The starting design is a 63-residue minibinder whose two helices lie against the strands and loops of a DUF4412 domain-containing protein from Povalibacter.

Starting binder: KKLSYELYEKFFEERDKFHKEVHKKFIGDGDEDDLSDEDIEKMFEKYEKFFEDWEKYLREYLQ

Target: MLRNTRVHWFAASLGMCAFFSGQALAADVYQGTVKFKNAAGKPVTATLVITLDKAMAEEDRKAVAEQVKANPDSAKSVLAGKPQLGTIQAEDRSVPIRFASVTPMDNGDSVIVISDEPMGFLGGSKKSKKGFDLTYAMISTKASGPGKGEIGPAAKIKWMDSGAPAPVRYDNQIVWIEDVTKTPKP

Predicted structure:
């Protein structure tokens, strides 16, 4: 029984997926609306699309957490070595998903996706800080009605002992993802 | 008790409050580009604690 560490529950509650052997190859597509100021300071409304072509097995998620915990500055290089699982897209930018966790809920999904590349345009024109070079999105969907989420287009991420990512961002405002929907699979 | 959208809605509300407080403390009216490496590490420690506290809450909630 390995329940002595308090952090393994986070992998169970936020990052743990039930292992379903559905073997479906159809993409999961989530989309929502983001509002931000572009590099010129003008307000922009854009559609954010998250496409997951492949699931990420729990053992692969745990491997990322262990590798980054052993060397916290290695997150970008560790993620860059992982297969592309999908994309995060907004306007003319697209970044590869290297980490994904989908947790089913009674009335929707909780989704965390991470890229080894930043999407700087969503946070304005300020320069990135050292180590804030990842993109993450955290969304929650509903079976009926709109969901919500946030995107961090230039973040630093620590993986906790539970295997759950803990994103840190330095930008002043959270970029919310509004009206999140999941495209039904055929 | 089960995982639900309403539980994650609470997470986003608490996340927003926490983010605003951290930014007020370390940046205030200043420029986040001027943050020192030391302040960034202190911010990182606070974010880690926020997520650890949320994980503990979820663990107790789900029991």
């Amino acid at each position: 029984m390995l329940r002595n560490t308090r952090v393994h529950w986070f992998a169970a509650s936020l990052g743990m997926c039930a292992f379903f052997s559905g073997q479906a190859l159809a993409a999961d597509v989530y989309q929502g609306t983001v509002k931000f100021k572009n590099a010129a300071g003008k307000p922009v409304t854009a559609t954010l699309v998250i496409t997951l072509d492949k699931a990420m097995a729990e053992e692969d998620r745990k491997a990322v957490a262990e590798q980054v915990k052993a060397n916290p500055d290695s997150a970008k290089s560790v993620l860059a070595g992982k297969p592309q699982l999908g994309t995060i897209q907004a306007e003319d930018r697209s970044v590869p998903i290297r980490f994904a966790s989908v947790t089913p809920m009674d009335n929707g999904d909780s989704v965390i996706v991470i890229s080894d590349e930043p999407m700087g345009f969503l946070g304005g024109s300020k320069k990135s800080k050292k180590g804030f070079d990842l993109t993450y999105a955290m969304i929650s969907t509903k079976a009926s009605g709109p969901g919500k989420g946030e995107i961090g287009p230039a973040a630093k991420i620590k993986w906790m002992d539970s295997g759950a990512p803990a994103p840190v961002r330095y930008d002043n405002q959270i970029v919310w993802i509004e009206d999140v929907t999941k495209t039904p699979k055929p | 008790k089960k995982l639900s959208y309403e539980l994650y809605e609470k997470f986003f509300e608490e996340r927003d409050k926490f983010h605003k407080e951290v930014h007020k403390k370390f940046i205030g009216d200043g420029d986040e580009d001027d943050l020192s490496d030391e302040d960034i590490e202190k911010m990182f420690e606070k974010y880690e604690k926020f997520f650890e506290d949320w994980e503990k809450y979820l663990r107790e909630y789900l029991q």

The binder's opening loop runs beside target M105 and D106, and helix 1 covers target M138, I174 and W176. A connecting loop passes target K129 and Y170, and helix 2 continues over target F132, V168 and M160. Structures and outcomes alike are computed, not measured, and reflect how a model judges each interface. Each mutant is compared with its parent, the best design so far.

## Mutant 1

Q: Is S4T/F11Y/E55D predicted to improve on the starting design?

A: Yes, and it becomes the parent. In helix 1, Y11 keeps the ring contact with target M138, while its added hydroxyl hydrogen-bonds to target E150. In the opening loop, T4 rests against target D106, where serine only grazed the surface. The shorter D55 in helix 2 keeps a hydrogen bond to target S162 and trades target W9 for M160. Any of the three could contribute.

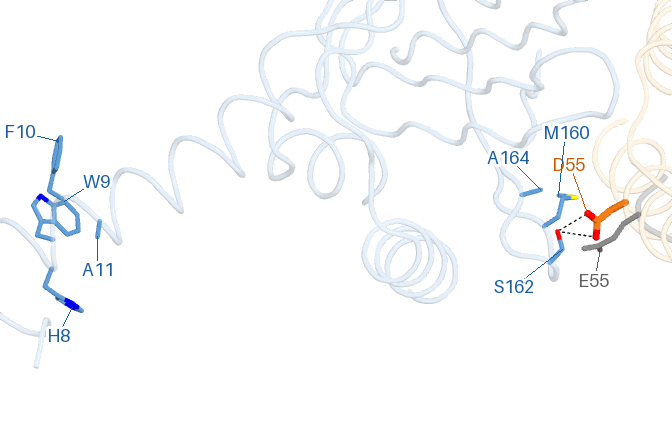
E55D near target W9, M160 and S162, with the old side chain gray, the new one orange and target residues blue. Dashes in these pictures mark polar contacts in a single prediction; a bond that most other predictions lack is treated as absent in the text.

## Mutant 2

Q: K2M/E32A would impair recognition of the target. True?

A: Not true; predicted recognition improves, and both mutations carry forward. In the connecting loop, E32 held a negative charge near target D171. Alanine plausibly relieves that repulsion, fitting against target Y170, D171 and N172 and bonding to N172 through its backbone. M2 meets target M105 and D106, where lysine had no lasting contact. The binder also shifts, so the credit is hard to assign.

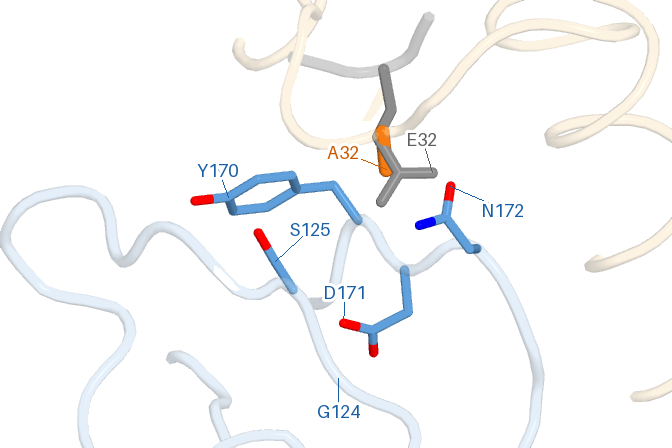
E32A beside target Y170, D171 and N172.

## Mutant 3

Q: Is L3H/D55Y a poorer binder than the parent?

A: Yes, it is predicted to be far poorer, so the parent stays. Binder L3 lay against target T103 and M105 and paired its backbone with D106; histidine keeps none of this. Y55 reaches target A164 and the P165 backbone but gives up aspartate's bond to S162. The binder moves, and its M2 also comes away. A loosened opening loop is one likely cause.

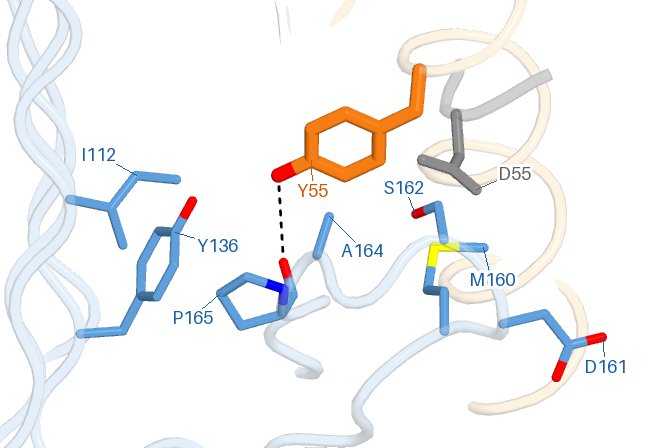
D55Y among target M160, S162, A164 and P165.

## Mutant 4

Q: Is this binder improved by Y11A/I27E/G30N?

A: It appears not; modelled binding worsens greatly, and the mutant is dropped. Alanine is too short to replace binder Y11 against target M138 and cannot form its hydrogen bond to E150. Binder positions 27 and 30 only skim the target near N172, before and after. The missing tyrosine is therefore the main suspect, although the binder also repositions.

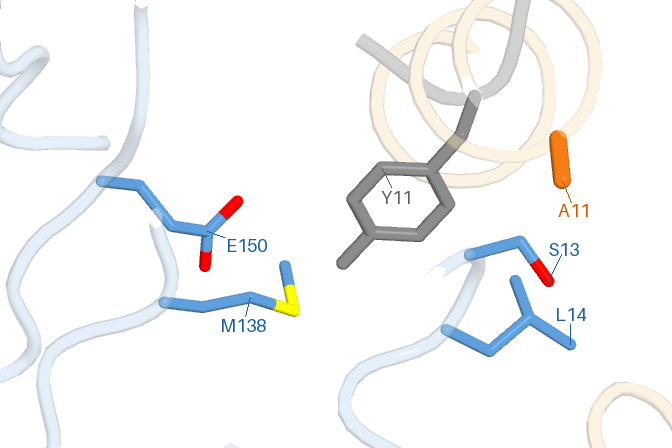
Y11A with target M138 and E150.

## Mutant 5

Q: Is H23I/F44V/E52D an improvement over the parent?

A: Yes, a predicted improvement, and this is the new parent. In helix 2, V44 keeps target V168 and touches F132 in place of K156, suggesting that a compact hydrophobic side chain suits this patch. I23 in helix 1 stays against target N172 without histidine's hydrogen bond, while binder H19 gains a bond to that residue's backbone. D52 preserves the salt bridge to target K158.

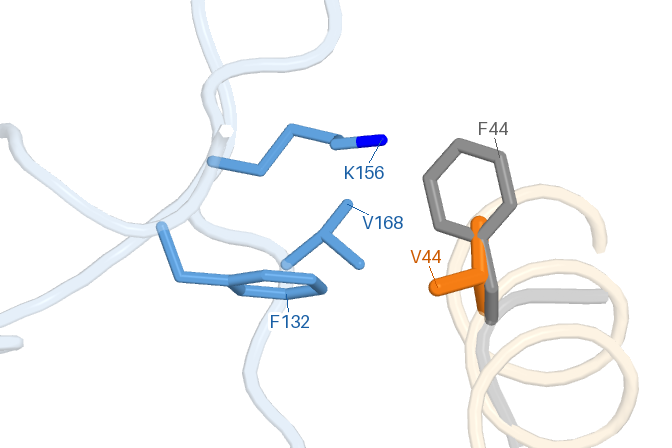
F44V near target F132, K156 and V168.

## Mutant 6

Q: T4K/H19F/D33E would impair recognition. True?

A: True, predicted recognition suffers, and the parent stands. In helix 1, H19 hydrogen-bonded to the backbone of target N172. Phenylalanine touches target R169 and I174, but its ring has no nitrogen to make such a bond. K4 loses threonine's contact with target D106. Either loss may outweigh the closer contact between binder E33 and target K126.

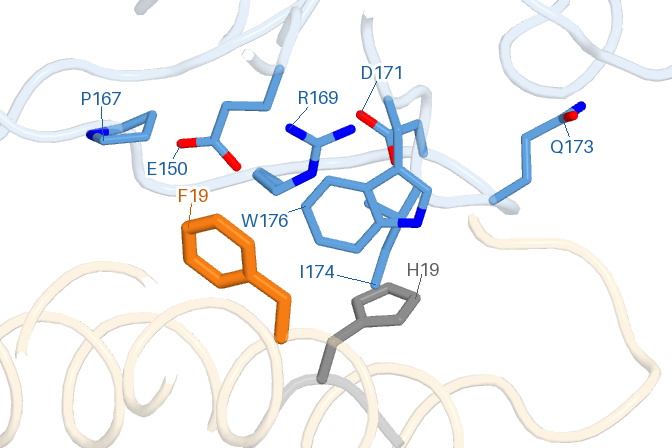
H19F with target R169, Q173 and I174.

## Mutant 7

Q: Does L3I/F12H/V44R bind more poorly than the parent?

A: Yes, weaker binding is predicted, and nothing carries forward. F12 in helix 1 spanned target M138, K148, G149 and W176; the smaller, more polar histidine retains only G149 and W176. R44 brings a charge to a hydrophobic patch and loses target F132. I3 keeps the backbone pairing with target D106 but loses T103. All three reduce packing, so the cost may be shared.

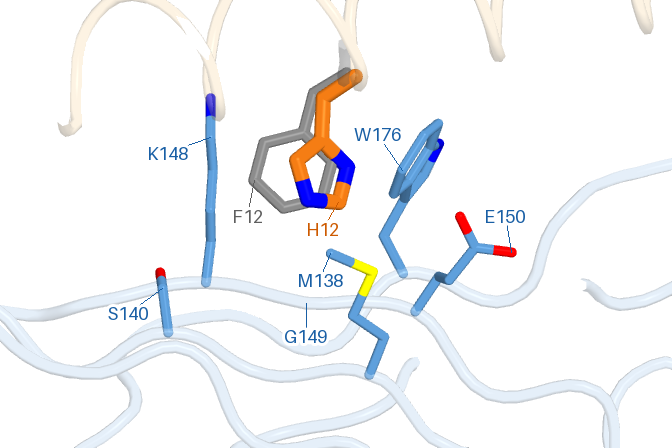
F12H among target M138, K148, G149 and W176.

## Mutant 8

Q: Is the binder improved by T4N/I40W/L58Y?

A: It appears not; predicted binding falls sharply, and the parent remains. I40 in helix 2 fitted against target K129, F132 and Y170. Tryptophan loses Y170 and may be too bulky here: the binder shifts, and its V44 leaves target V168. However, N4 also slackens the contact with target D106, and Y58 loses leucine's contact with target S13.

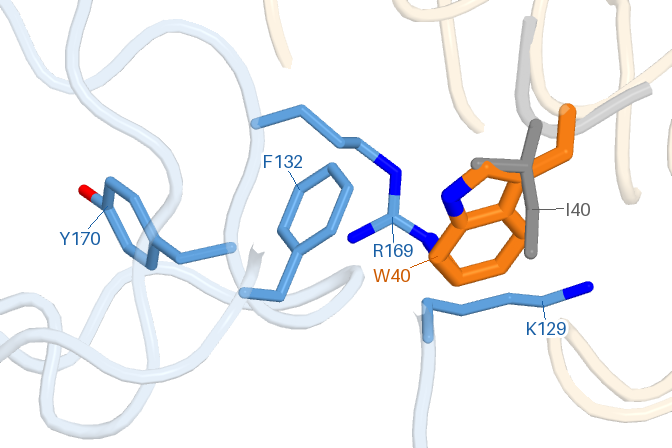
I40W beside target K129, F132 and Y170.

## Mutant 9

Q: Is G30H/L58S/L62I an improvement for binding the target?

A: No, it is predicted to be on par, and it is not kept. Binder positions 58 and 62, at the end of helix 2, let go of target S13 and A12, which suggests those contacts matter little, though the binder also resettles. Binder position 30 bonds to target N172 through its backbone, as both glycine and histidine can.

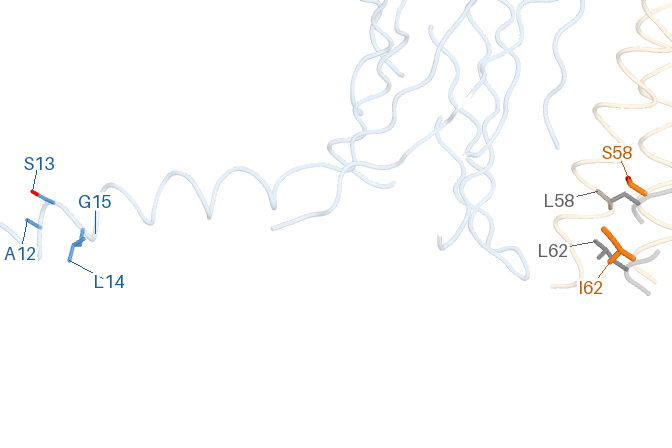
L58S/L62I near target A12 and S13.

## Mutant 10

Q: L3E/E48D/D55Q would impair recognition of the target. True?

A: True, computed recognition is impaired, so the parent stays. Charged E3 loses leucine's hold on target T103, M105 and D106. Q55 still touches target M160 but lacks aspartate's hydrogen bonding to S162. In helix 2, D48 gains a salt bridge to target K158, which apparently cannot make up for these losses.

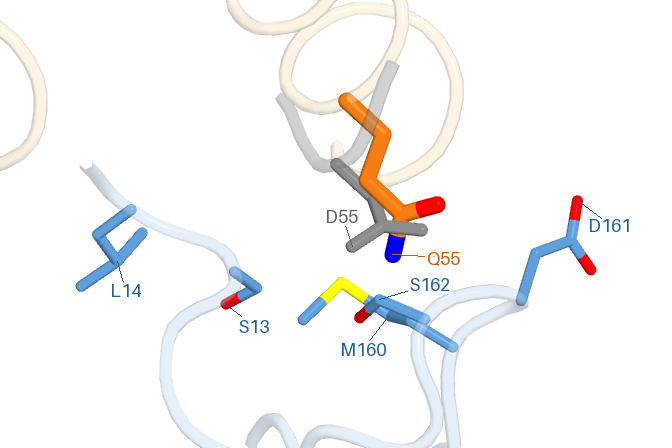
D55Q with target M160, D161 and S162.

## Mutant 11

Q: Is T4R/F12L/D16K a poorer binder than the parent?

A: Yes, poorer in the prediction, and it is set aside. L12 touches only target M138, whereas phenylalanine reached across to W176. Together with F12H, this suggests the site prefers a broad nonpolar ring. Yet R4 also loses target D106, and the binder moves. K16 in helix 1 stays against target W176 despite the reversed charge.

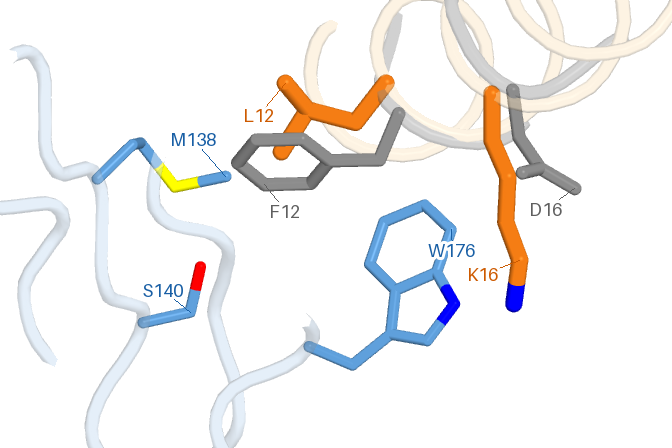
F12L/D16K near target M138, S140 and W176, with the old binder laid onto the new pose.

## Mutant 12

Q: Is this binder improved by R15I/I40L/R59K?

A: It appears so; predicted binding improves, and the mutant becomes the parent. R15 in helix 1 formed a salt bridge with target E150 but also sat near the positive R169. Isoleucine gives up both the attraction and the repulsion, keeping contact with target I174. Binder H19 now meets target R169, and binder Y11 leans on target E150. Charge relief may explain the gain, though it is not isolated. L40 keeps the same target neighbours, and K59 has no lasting contact where arginine had only faint ones.

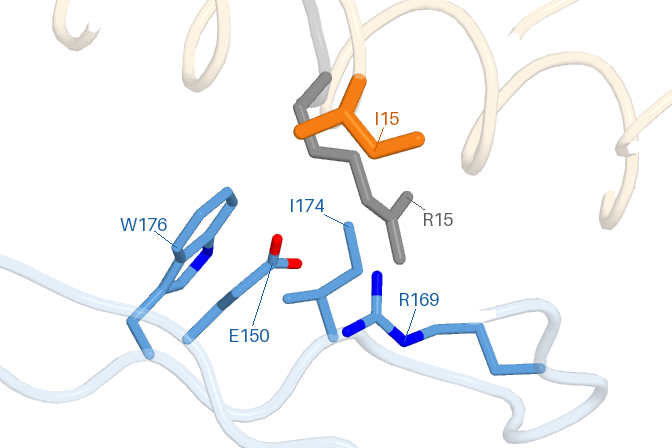
R15I among target E150, R169, I174 and W176.

## Mutant 13

Q: Is D31L/D34Q/L35W an improvement over the parent?

A: No, it is a predicted step backward and is dropped. These connecting-loop residues explain little by their own contacts: W35 keeps leucine's interactions with target K129 and Y170, and binder positions 31 and 34 were hardly engaged. Nearby, binder A32 loses target D171 and its bond to N172, so the mutations may disturb the loop's shape.

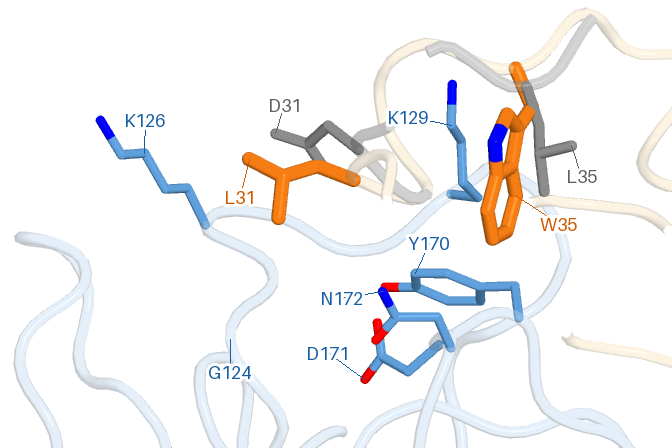
D31L/L35W with target K129, Y170, D171 and N172.

## Mutant 14

Q: Y8V/M43F/Q63A would impair recognition. True?

A: Not true; predicted recognition holds steady, and the parent is retained. In helix 1, V8 loses tyrosine's contacts with target S110 and S140 but keeps M105 and M138, perhaps the more important partners. In helix 2, F43 adds target R169 to its Y170 contact and could offset a loss. The binder's last residue stays clear of the target either way.

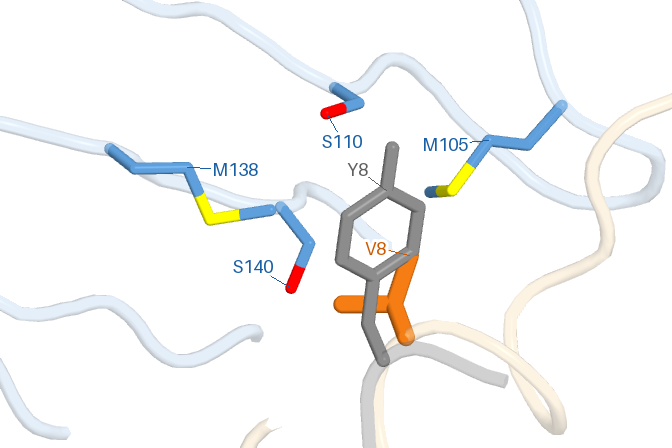
Y8V among target M105, S110, M138 and S140.

## Mutant 15

Q: Is L35M/M43F a poorer binder than the parent?

A: No, it is predicted to be equivalent, and the parent stays. Binder M35 keeps the backbone bond to target K129 but loses Y170, while binder F43 again lies against target R169 and Y170. The changes may cancel, or each may matter little.

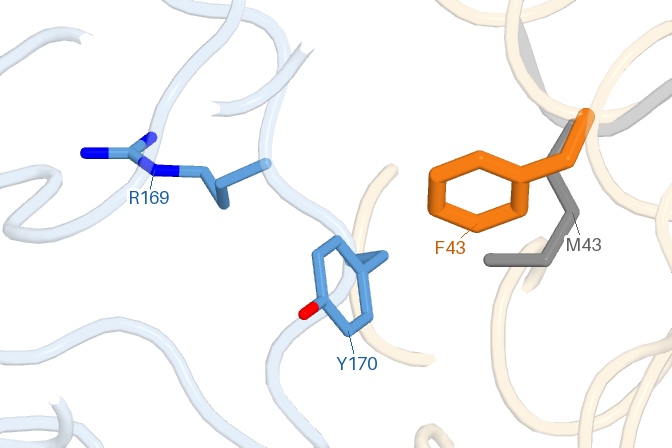
M43F beside target R169 and Y170.

## Mutant 16

Q: Is the binder improved by D16E/L35M/M43F?

A: It appears not; modelled binding is about the same, and the mutant is not adopted. It differs from the previous one only by D16E, which keeps the charge and the contact with target W176, so the longer acid seems tolerated. Binder M35 now only brushes target K129 and Y170, and binder F43 sits as before.

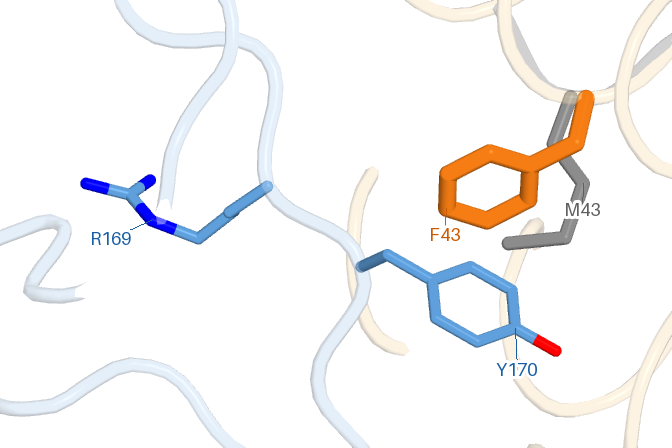
M43F with target R169 and Y170.

## What the target favors

The best design overall is mutant 12, predicted to bind far better than the start, with a confidently modelled interface. It carries K2M/S4T/F11Y/R15I/H23I/E32A/I40L/F44V/E52D/E55D/R59K.

Final binder: KMLTYELYEKYFEEIDKFHKEVIKKFIGDGDADDLSDEDLEKMVEKYEKFFDDWDKYLKEYLQ

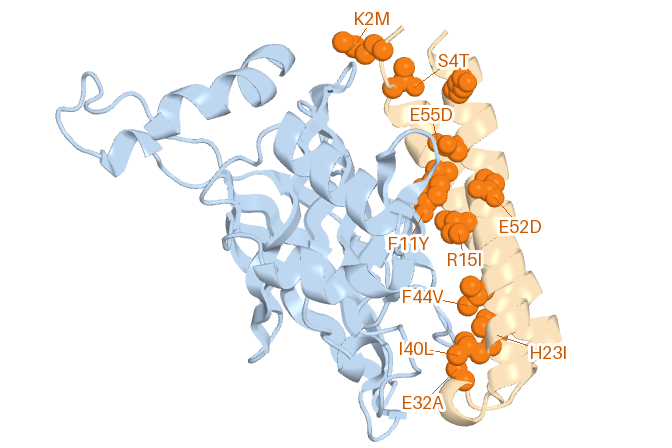
The final complex, with the target pale blue, the binder pale orange and side chains that differ from the start as orange spheres.

Because mutations come in groups, preferences at single positions are inferences. In the binder's opening loop, the predictions favor M2, L3 and T4 along target T103, M105 and D106, with the leucine's backbone paired to D106. In helix 1 they favor aromatic Y11 and F12 over target M138, with the tyrosine hydroxyl reaching E150. Farther along, they favor an uncharged I15 against target I174 and an H19 that can hydrogen-bond to the target backbone.

In the connecting loop, the predictions favor a small, neutral A32 beside target D171. Helix 2 does best with modest aliphatic side chains at 40 and 44 against target F132, Y170 and V168, and a short acid at 55 bonding to target S162. Binder D52 pairs with target K158, while binder Y47 and F51 cover target V168 and M160, though neither ring is ever varied.

Binder positions 8, 43, 58 and 62 appear more forgiving. The predictions disfavor designs that put polar residues at 3, shrink the rings at 11 or 12, remove hydrogen bonding at 19 or 55, or place tryptophan at 35 or 40 or arginine at 44. They also suggest keeping like charges away from target R169 and D171, even at the price of a salt bridge.